The target was the N-acetyltransferase GCN5 from Alteromonadaceae.

Target sequence: MLIREAQAFDIVDFNRIRNQLSDNTLPDDISISQNCYLNYLTKYGKGWVAMQNNLITGYVICSKKESSIWALFVDQAHHRQGIGSALLTQAINWLNQNGINKVYLSTGQNSQAEHFYQKQGWQKGSLLNNGQVTYSLSTL

Starting minibinder sequence: SASNAGFVLISRLTKEVLAAATPERIETWLKAGDAIGERFPENRPHIIAMAKYALKVVPFSDENRRRVQELVKKLQ

The predicted pose of the binder on its target:
């Protein structure tokens, strides 16, 4: 597994991986525009990709502006190989290097992702109106 | 859409140049970047970002480095 900084040419793979995690219906549109991805990769934060055999198997994007993990997705075929944890560590280290020691995210209530974050030591917060639950991690 | 197809194409061509910067790949990539950036101005920031990254990591000849720099300047 190789981890490298995400670049603009990786954006074509982000929606592919995100859409694989959707059920078998068409995505409801919270489609993330190419410009939105570019802004989060450049202006607002930084991203990384995990690679195996020249294929992107997962990505993380964090936001310095929002002190958050903005996106974390791992290809379903590569789950439970430590890819999500490795990507998350990379993003948190970068945020810490930029003076951010309390990091936030939200994820679907009762999702498999909640279990993952709880195992990583994230603290459960509030239920939001959109069915998301907030989580935080203090690294001090 | 045609704009999205252009974005997909330039992304693929950029990856090909990064993998092996042959004269044919560089020529195809520069021509595509110019044409896509002219026809679909919304793609210009992405093409510029890809070209700037290539300038950082690809050991271009002096001539090809200058051509990539001119493309970036044109698309600004």
């Amino acid at each position: 597994m190789l981890i490298r900084e995400a670049q603009a040419f990786d954006i074509v793979d982000f929606n592919r991986i995100r859409n694989q995690l959707s059920d078998n219906t068409l995505p409801d549109d919270i489609s993330i525009s190419q410009n939105c991805y570019l802004n989060y990769l450049t202006k607002y934060g930084k991203g990384w990709v995990a690679m195996q055999n020249n294929l992107i198997t997962g990505y993380v994007i964090c936001s310095k502006k929002e002190s958050s993990i903005w996106a974390l997705f791992v290809d379903q075929a590569h789950h439970r190989q430590g890819i999500g944890s490795a990507l998350l560590t990379q993003a948190i280290n970068w945020l810490n290097q930029n003076g951010i020691n309390k990091v936030y995210l939200s994820t679907g209530q009762n999702s498999q992702a909640e279990h993952f974050y709880q195992k990583q030591g994230w603290q459960k917060g509030s239920l939001l109106n959109n069915g998301q639950v907030t989580y935080s991690l203090s690294t001090l | 859409s045609a704009s999205n197809a252009g974005f997909v194409l330039i992304s693929r061509l950029t990856k090909e140049v990064l993998a092996a910067a042959t004269p044919e790949r560089i020529e195809t990539w520069l021509k595509a970047g110019d044409a896509i950036g002219e026809r679909f101005p919304e793609n210009r920031p992405h093409i510029i970002a890809m070209a700037k990254y290539a300038l950082k990591v690809v050991p271009f000849s002096d001539e090809n480095r200058r051509r990539v720099q001119e493309l970036v300047k044109k698309l600004q």

All structures and binding outcomes described here were computed, and none was measured.

## Mutant 1: K15V/L18Y/E42D

In the starting binder, Lys15 and Leu18 lay against target Phe9, Lys15 formed a salt bridge with target Asp13, and Glu42 grazed target Asn35. The triple mutant was predicted to perform far worse than the starting design, which remained the current lead. No reliable binding geometry emerged. Losing the salt bridge was a plausible cause, although the three mutations could not be separated.

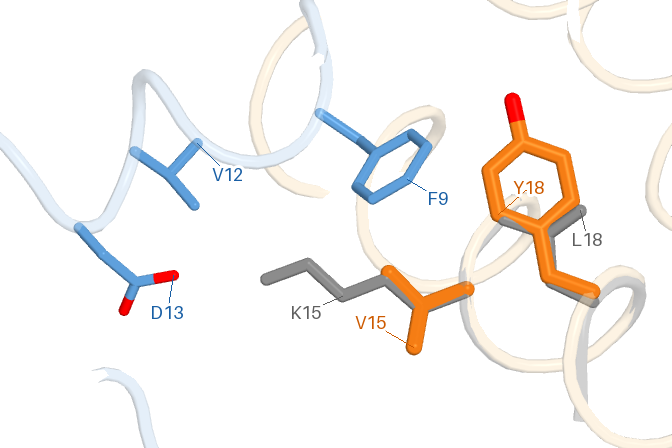
K15V/L18Y overlaid on the earlier pose near target Phe9, Val12 and Asp13, with old side chains gray, new ones orange and target residues blue. In every panel, a dashed line is a polar contact in that particular model; the text counts only contacts that most of the models share.

## Mutant 2: P59N

Pro59 occupied a binder loop and had no persistent contact with the target. The predicted effect of P59N on binding was an improvement, and the mutant became the current lead. Asn59 made no lasting contact either, so the interface did not explain the gain.

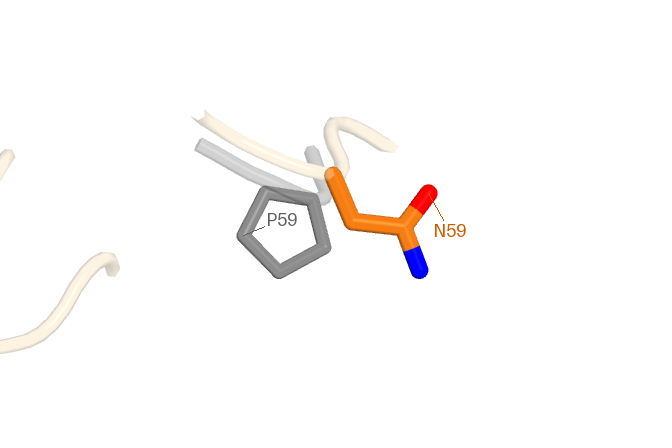
P59N, with no target residue close enough to be drawn.

## Mutant 3: S11N

Ser11, on the binder's first helix, rested against target Phe9. The S11N mutant was expected to associate far less readily than the current lead. It could not be placed confidently on the target, perhaps because the longer, polar amide fitted poorly beside the aromatic ring.

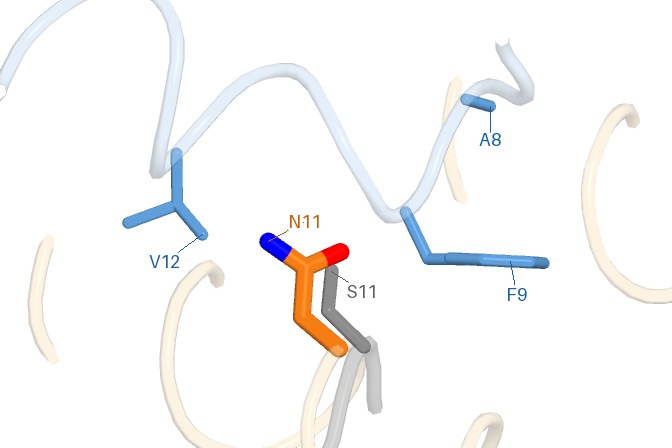
S11N with target Ala8, Phe9 and Val12.

## Mutant 4: F7H

Binder Phe7, also on the first helix, contacted target Ile11, Val12 and Gln34. Placed in the current lead, F7H shifted computed binding unfavorably. His7 still met Ile11 and Gln34 but lost Val12, and binder His46 lost its hydrogen bond to the backbone of target Gln34. The smaller, more polar imidazole probably covered this aliphatic patch less well than a phenyl ring.

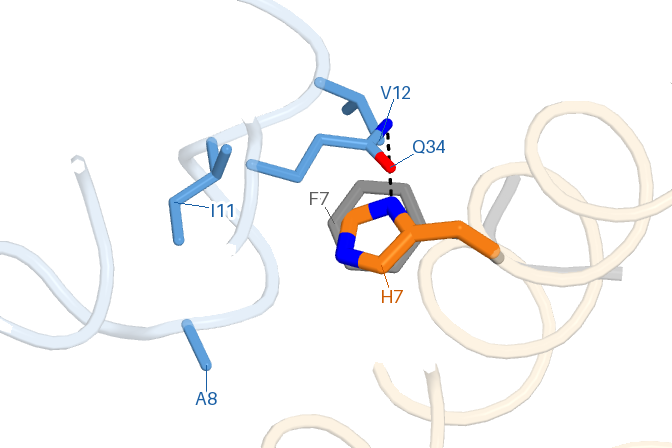
F7H with target Ala8, Ile11, Val12 and Gln34.

## Mutant 5: K15F

Binder Lys15 combined packing against target Phe9 with an ion pair to target Asp13. K15F was predicted to be very harmful to binding, and the current lead stood. No dependable complex was obtained. Phenylalanine offers nonpolar surface but cannot form a salt bridge, which suggested that lysine's charge, and possibly its flexibility, mattered here.

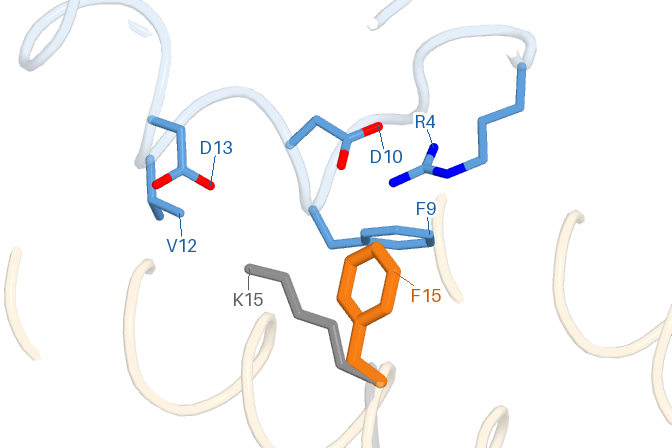
K15F overlaid on the earlier pose, with target Arg4, Phe9, Asp10, Val12 and Asp13.

## Mutant 6: S11H

This mutation put a ring in place of binder Ser11, the small neighbor of target Phe9. The modelled grip on the target loosened greatly relative to the current lead, and the binder's placement became uncertain. Together with S11N, this pointed to a site with little room for a larger polar side chain.

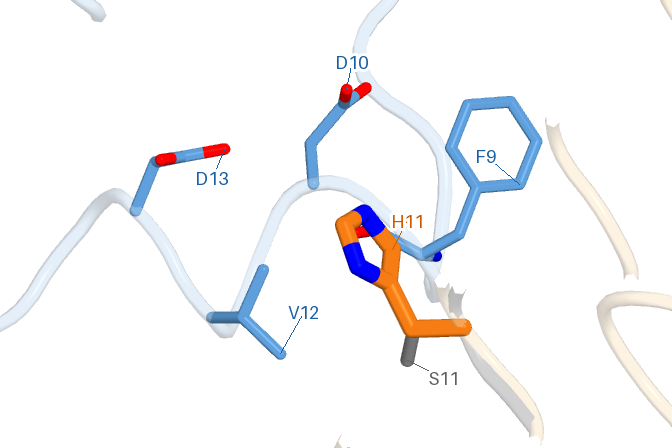
S11H overlaid on the earlier pose, with target Phe9, Asp10, Val12 and Asp13.

## Mutant 7: H46S

His46, on the binder's third helix, lay against target Gln34, Asn35 and Leu38 and hydrogen-bonded to the Gln34 backbone. The H46S mutant was predicted to outperform the current lead by a wide margin and replaced it, carrying P59N along.

Ser46 formed a hydrogen bond to target Gln34 without retaining histidine's packing. Gln34 also changed partners, gaining a hydrogen bond with binder Asn43 and losing one with binder Asn4. The imidazole may have been an awkward fit despite its contacts, so that its removal let the helix settle more favorably.

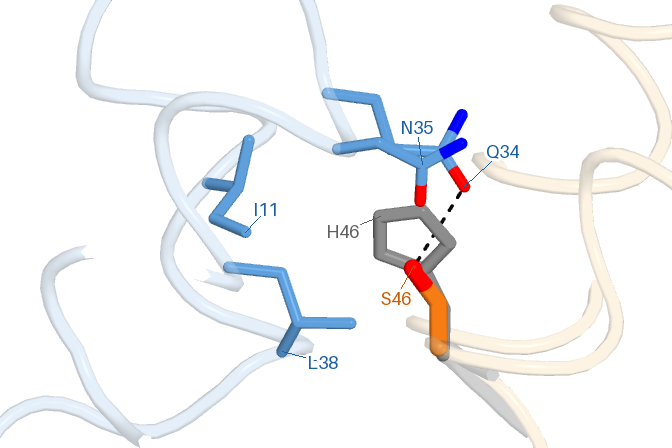
H46S with target Ile11, Gln34, Asn35 and Leu38.

## Mutant 8: A20K

Ala20 sat in a binder loop without a regular partner on the target. Judged against the current lead, the computed effect of A20K was neutral, and the mutant was set aside. Lys20 likewise found no partner, its charge presumably remaining in solvent.

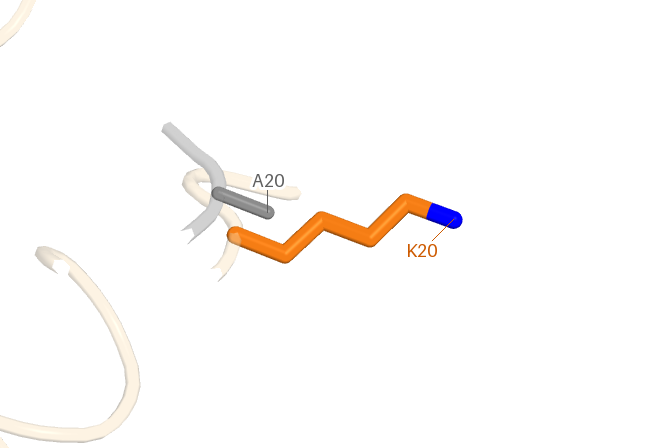
A20K, with no target residue near enough to appear.

## Mutant 9: P23A

Pro23, in the binder's second helix, had no sustained contact with the target. The P23A mutant was predicted to associate about as readily as the current lead and was not adopted. Ala23 also stayed out of the interface, and proline's backbone restraint appeared dispensable here.

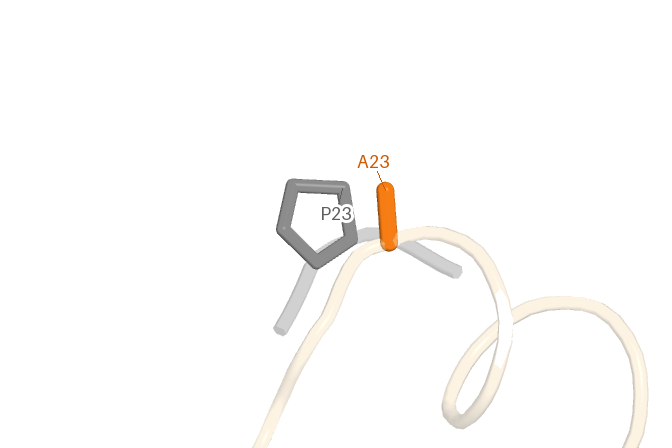
P23A, with no target residue within drawing range.

## Mutant 10: F7Q/S46D/Y53G

Binder Phe7 covered target Ile11, Val12 and Gln34, binder Ser46 hydrogen-bonded to that same glutamine, and binder Tyr53, on the third helix, leaned on target Gln7 and Phe9. Introduced into the current lead, the three mutations shifted predicted binding sharply for the worse. No credible bound arrangement remained. Removing two aromatic side chains probably cost packing, while aspartate may have been expensive to desolvate, but no single mutation could be blamed.

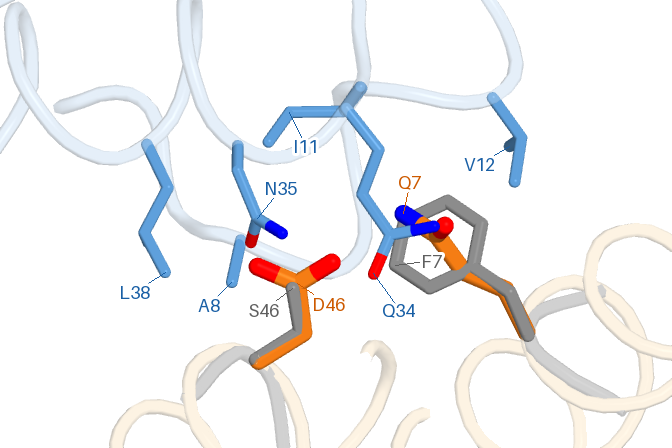
F7Q/S46D overlaid on the earlier pose, with target Ala8, Ile11, Val12, Gln34, Asn35 and Leu38.

## Mutant 11: F7I/L18Y/Y53P

Binder Leu18 and Tyr53 both bordered target Phe9, with Tyr53 also reaching target Gln7, while binder Phe7 spanned target Ile11, Val12 and Gln34. This combination was harmful to modelled binding, and the current lead was retained.

Binder Ile7 kept only target Gln34, and binder Pro53 merely brushed target Gln7, although binder Tyr18 maintained contact with target Phe9. Binder Ser11 newly met target Val12, and binder Asn43 lost its hydrogen bond to target Gln34. Reduced aromatic packing and a proline within a helix were both plausible contributors.

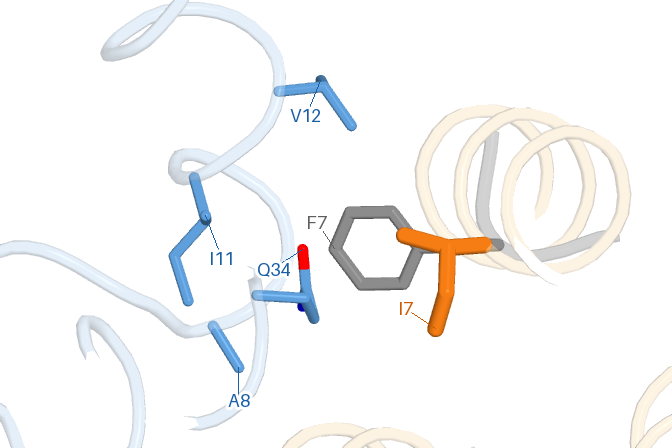
F7I with target Ala8, Ile11, Val12 and Gln34.

## Mutant 12: F7R

Arginine replaced binder Phe7, whose ring lay over target Ile11, Val12 and Gln34. The mutant's predicted grip was much looser than that of the current lead. Arg7 touched and hydrogen-bonded to Gln34 but left both aliphatic residues, and the bond between binder Asn43 and target Gln34 disappeared. A new polar interaction apparently could not repay the loss of hydrophobic contact.

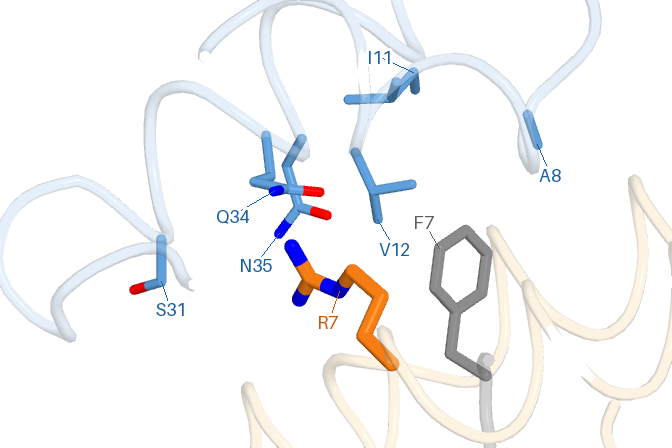
F7R with target Ala8, Ile11, Val12, Ser31, Gln34 and Asn35.

## Mutant 13: E42Q/P45A/S46G

On the binder's third helix, Glu42 had a backbone hydrogen bond with target Asn35, Pro45 skimmed target Asn35 and Leu38, and Ser46 hydrogen-bonded to target Gln34. The triple mutant was computed to perform like the current lead and was not carried forward. Gln42 and Ala45 reproduced their predecessors' contacts, whereas Gly46 only grazed target Ala8 and Leu38. Unless the other mutations compensated, the serine hydroxyl was dispensable, consistent with H46S having helped mainly by removing histidine.

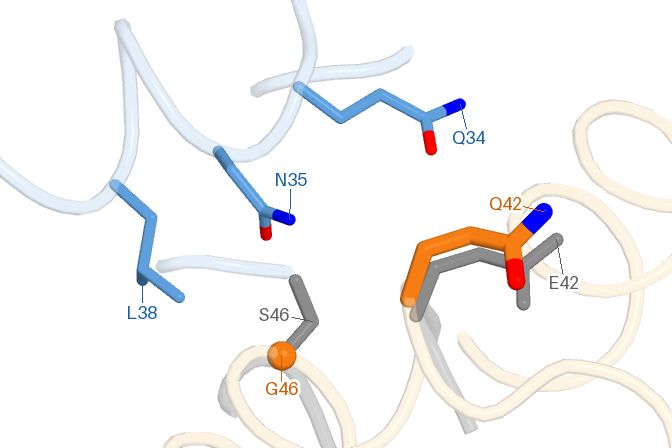
E42Q/S46G with target Gln34, Asn35 and Leu38.

## Mutant 14: V8E

Val8, on the binder's first helix, made only glancing contact with target Val12. The expected effect of V8E on binding was neutral, leaving the current lead in place. Glu8 touched Val12 just as lightly, suggesting a rim position from which a carboxylate could reach water.

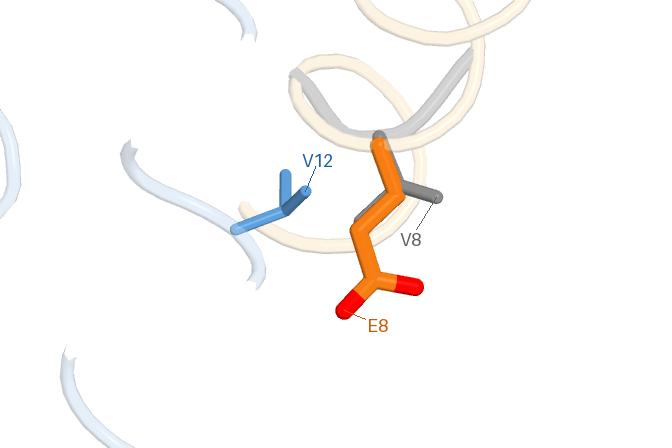
V8E with target Val12.

## Mutant 15: E42D

Binder Glu42 engaged target Asn35 through a backbone hydrogen bond. The E42D mutant was predicted to associate about as readily as the current lead, which was kept. Asp42 preserved the bond, which seemed indifferent to side-chain length. By inference, the first mutant's decline arose from K15V, L18Y or both.

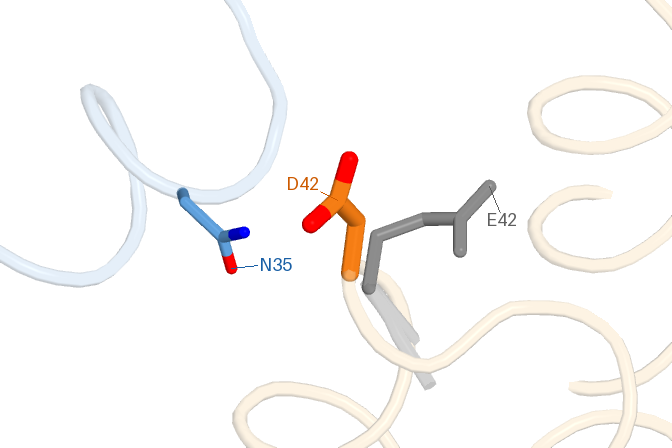
E42D with target Asn35.

## Mutant 16: G6A/A20K/S46L

The binder's helical Gly6 and loop residue Ala20 lacked stable target contacts, while its Ser46 hydrogen-bonded to target Gln34. Together, the mutations shifted predicted binding favorably against the current lead, and all three were adopted.

Ala6 and Lys20 remained outside the interface, but Leu46 nestled against target Gln34 and Leu38. Binder Asn4 regained its hydrogen bond to Gln34 as binder Asn43 lost its own. Leucine may have supplied better-fitting nonpolar contact, and alanine may have stabilized the first helix. A20K had been neutral alone, and neither of the other mutations was isolated.

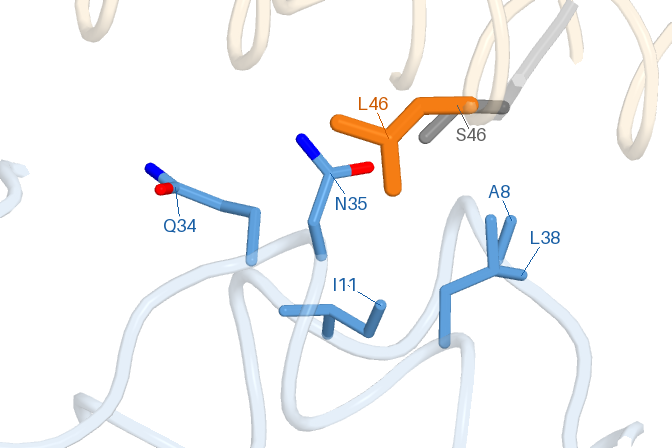
S46L with target Ala8, Ile11, Gln34, Asn35 and Leu38.

## The resulting design

The best design carried G6A/A20K/S46L/P59N. It was predicted to bind far better than the starting design, with a confidently modelled interface.

Final sequence: SASNAAFVLISRLTKEVLAKATPERIETWLKAGDAIGERFPENRPLIIAMAKYALKVVNFSDENRRRVQELVKKLQ

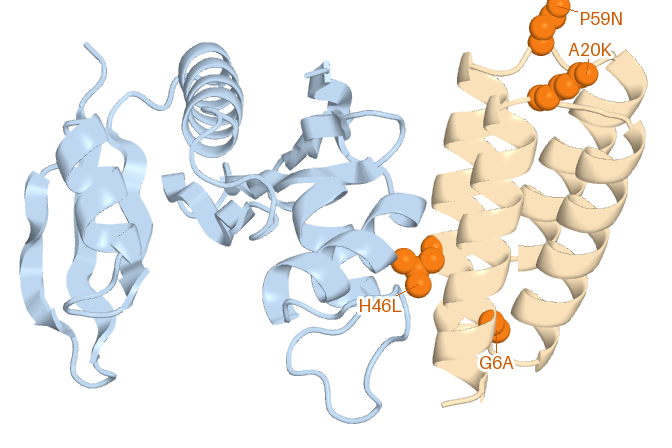
The whole final complex, with the target pale blue, the binder pale orange and the side chains that differ from the start as orange spheres.

## What the predictions favored

The predictions favored a binder whose first and third helices surrounded target Phe9, using Ser11, Thr14, Lys15, Leu18, Met50 and Tyr53. Within this group, position 11 was best kept small, and position 15 suited a lysine able to reach target Asp13. Binder position 7 favored a large nonpolar ring over target Ile11 and Val12.

Near target Gln34 and Leu38, binder position 46 did better with serine than histidine, and the best combination placed leucine there. Hydrogen bonds linking binder Asn4 to target Gln34 and binder Glu42 to target Asn35 supported this region. Binder positions 8, 20, 23 and 42 tolerated the substitutions tried, and asparagine was preferred to proline at 59 for no evident interfacial reason.

The predictions argued against larger polar residues at binder position 11, loss of the lysine at 15, polar or charged replacements at 7 and, on the evidence of combined mutations only, helix-breaking residues in place of Tyr53.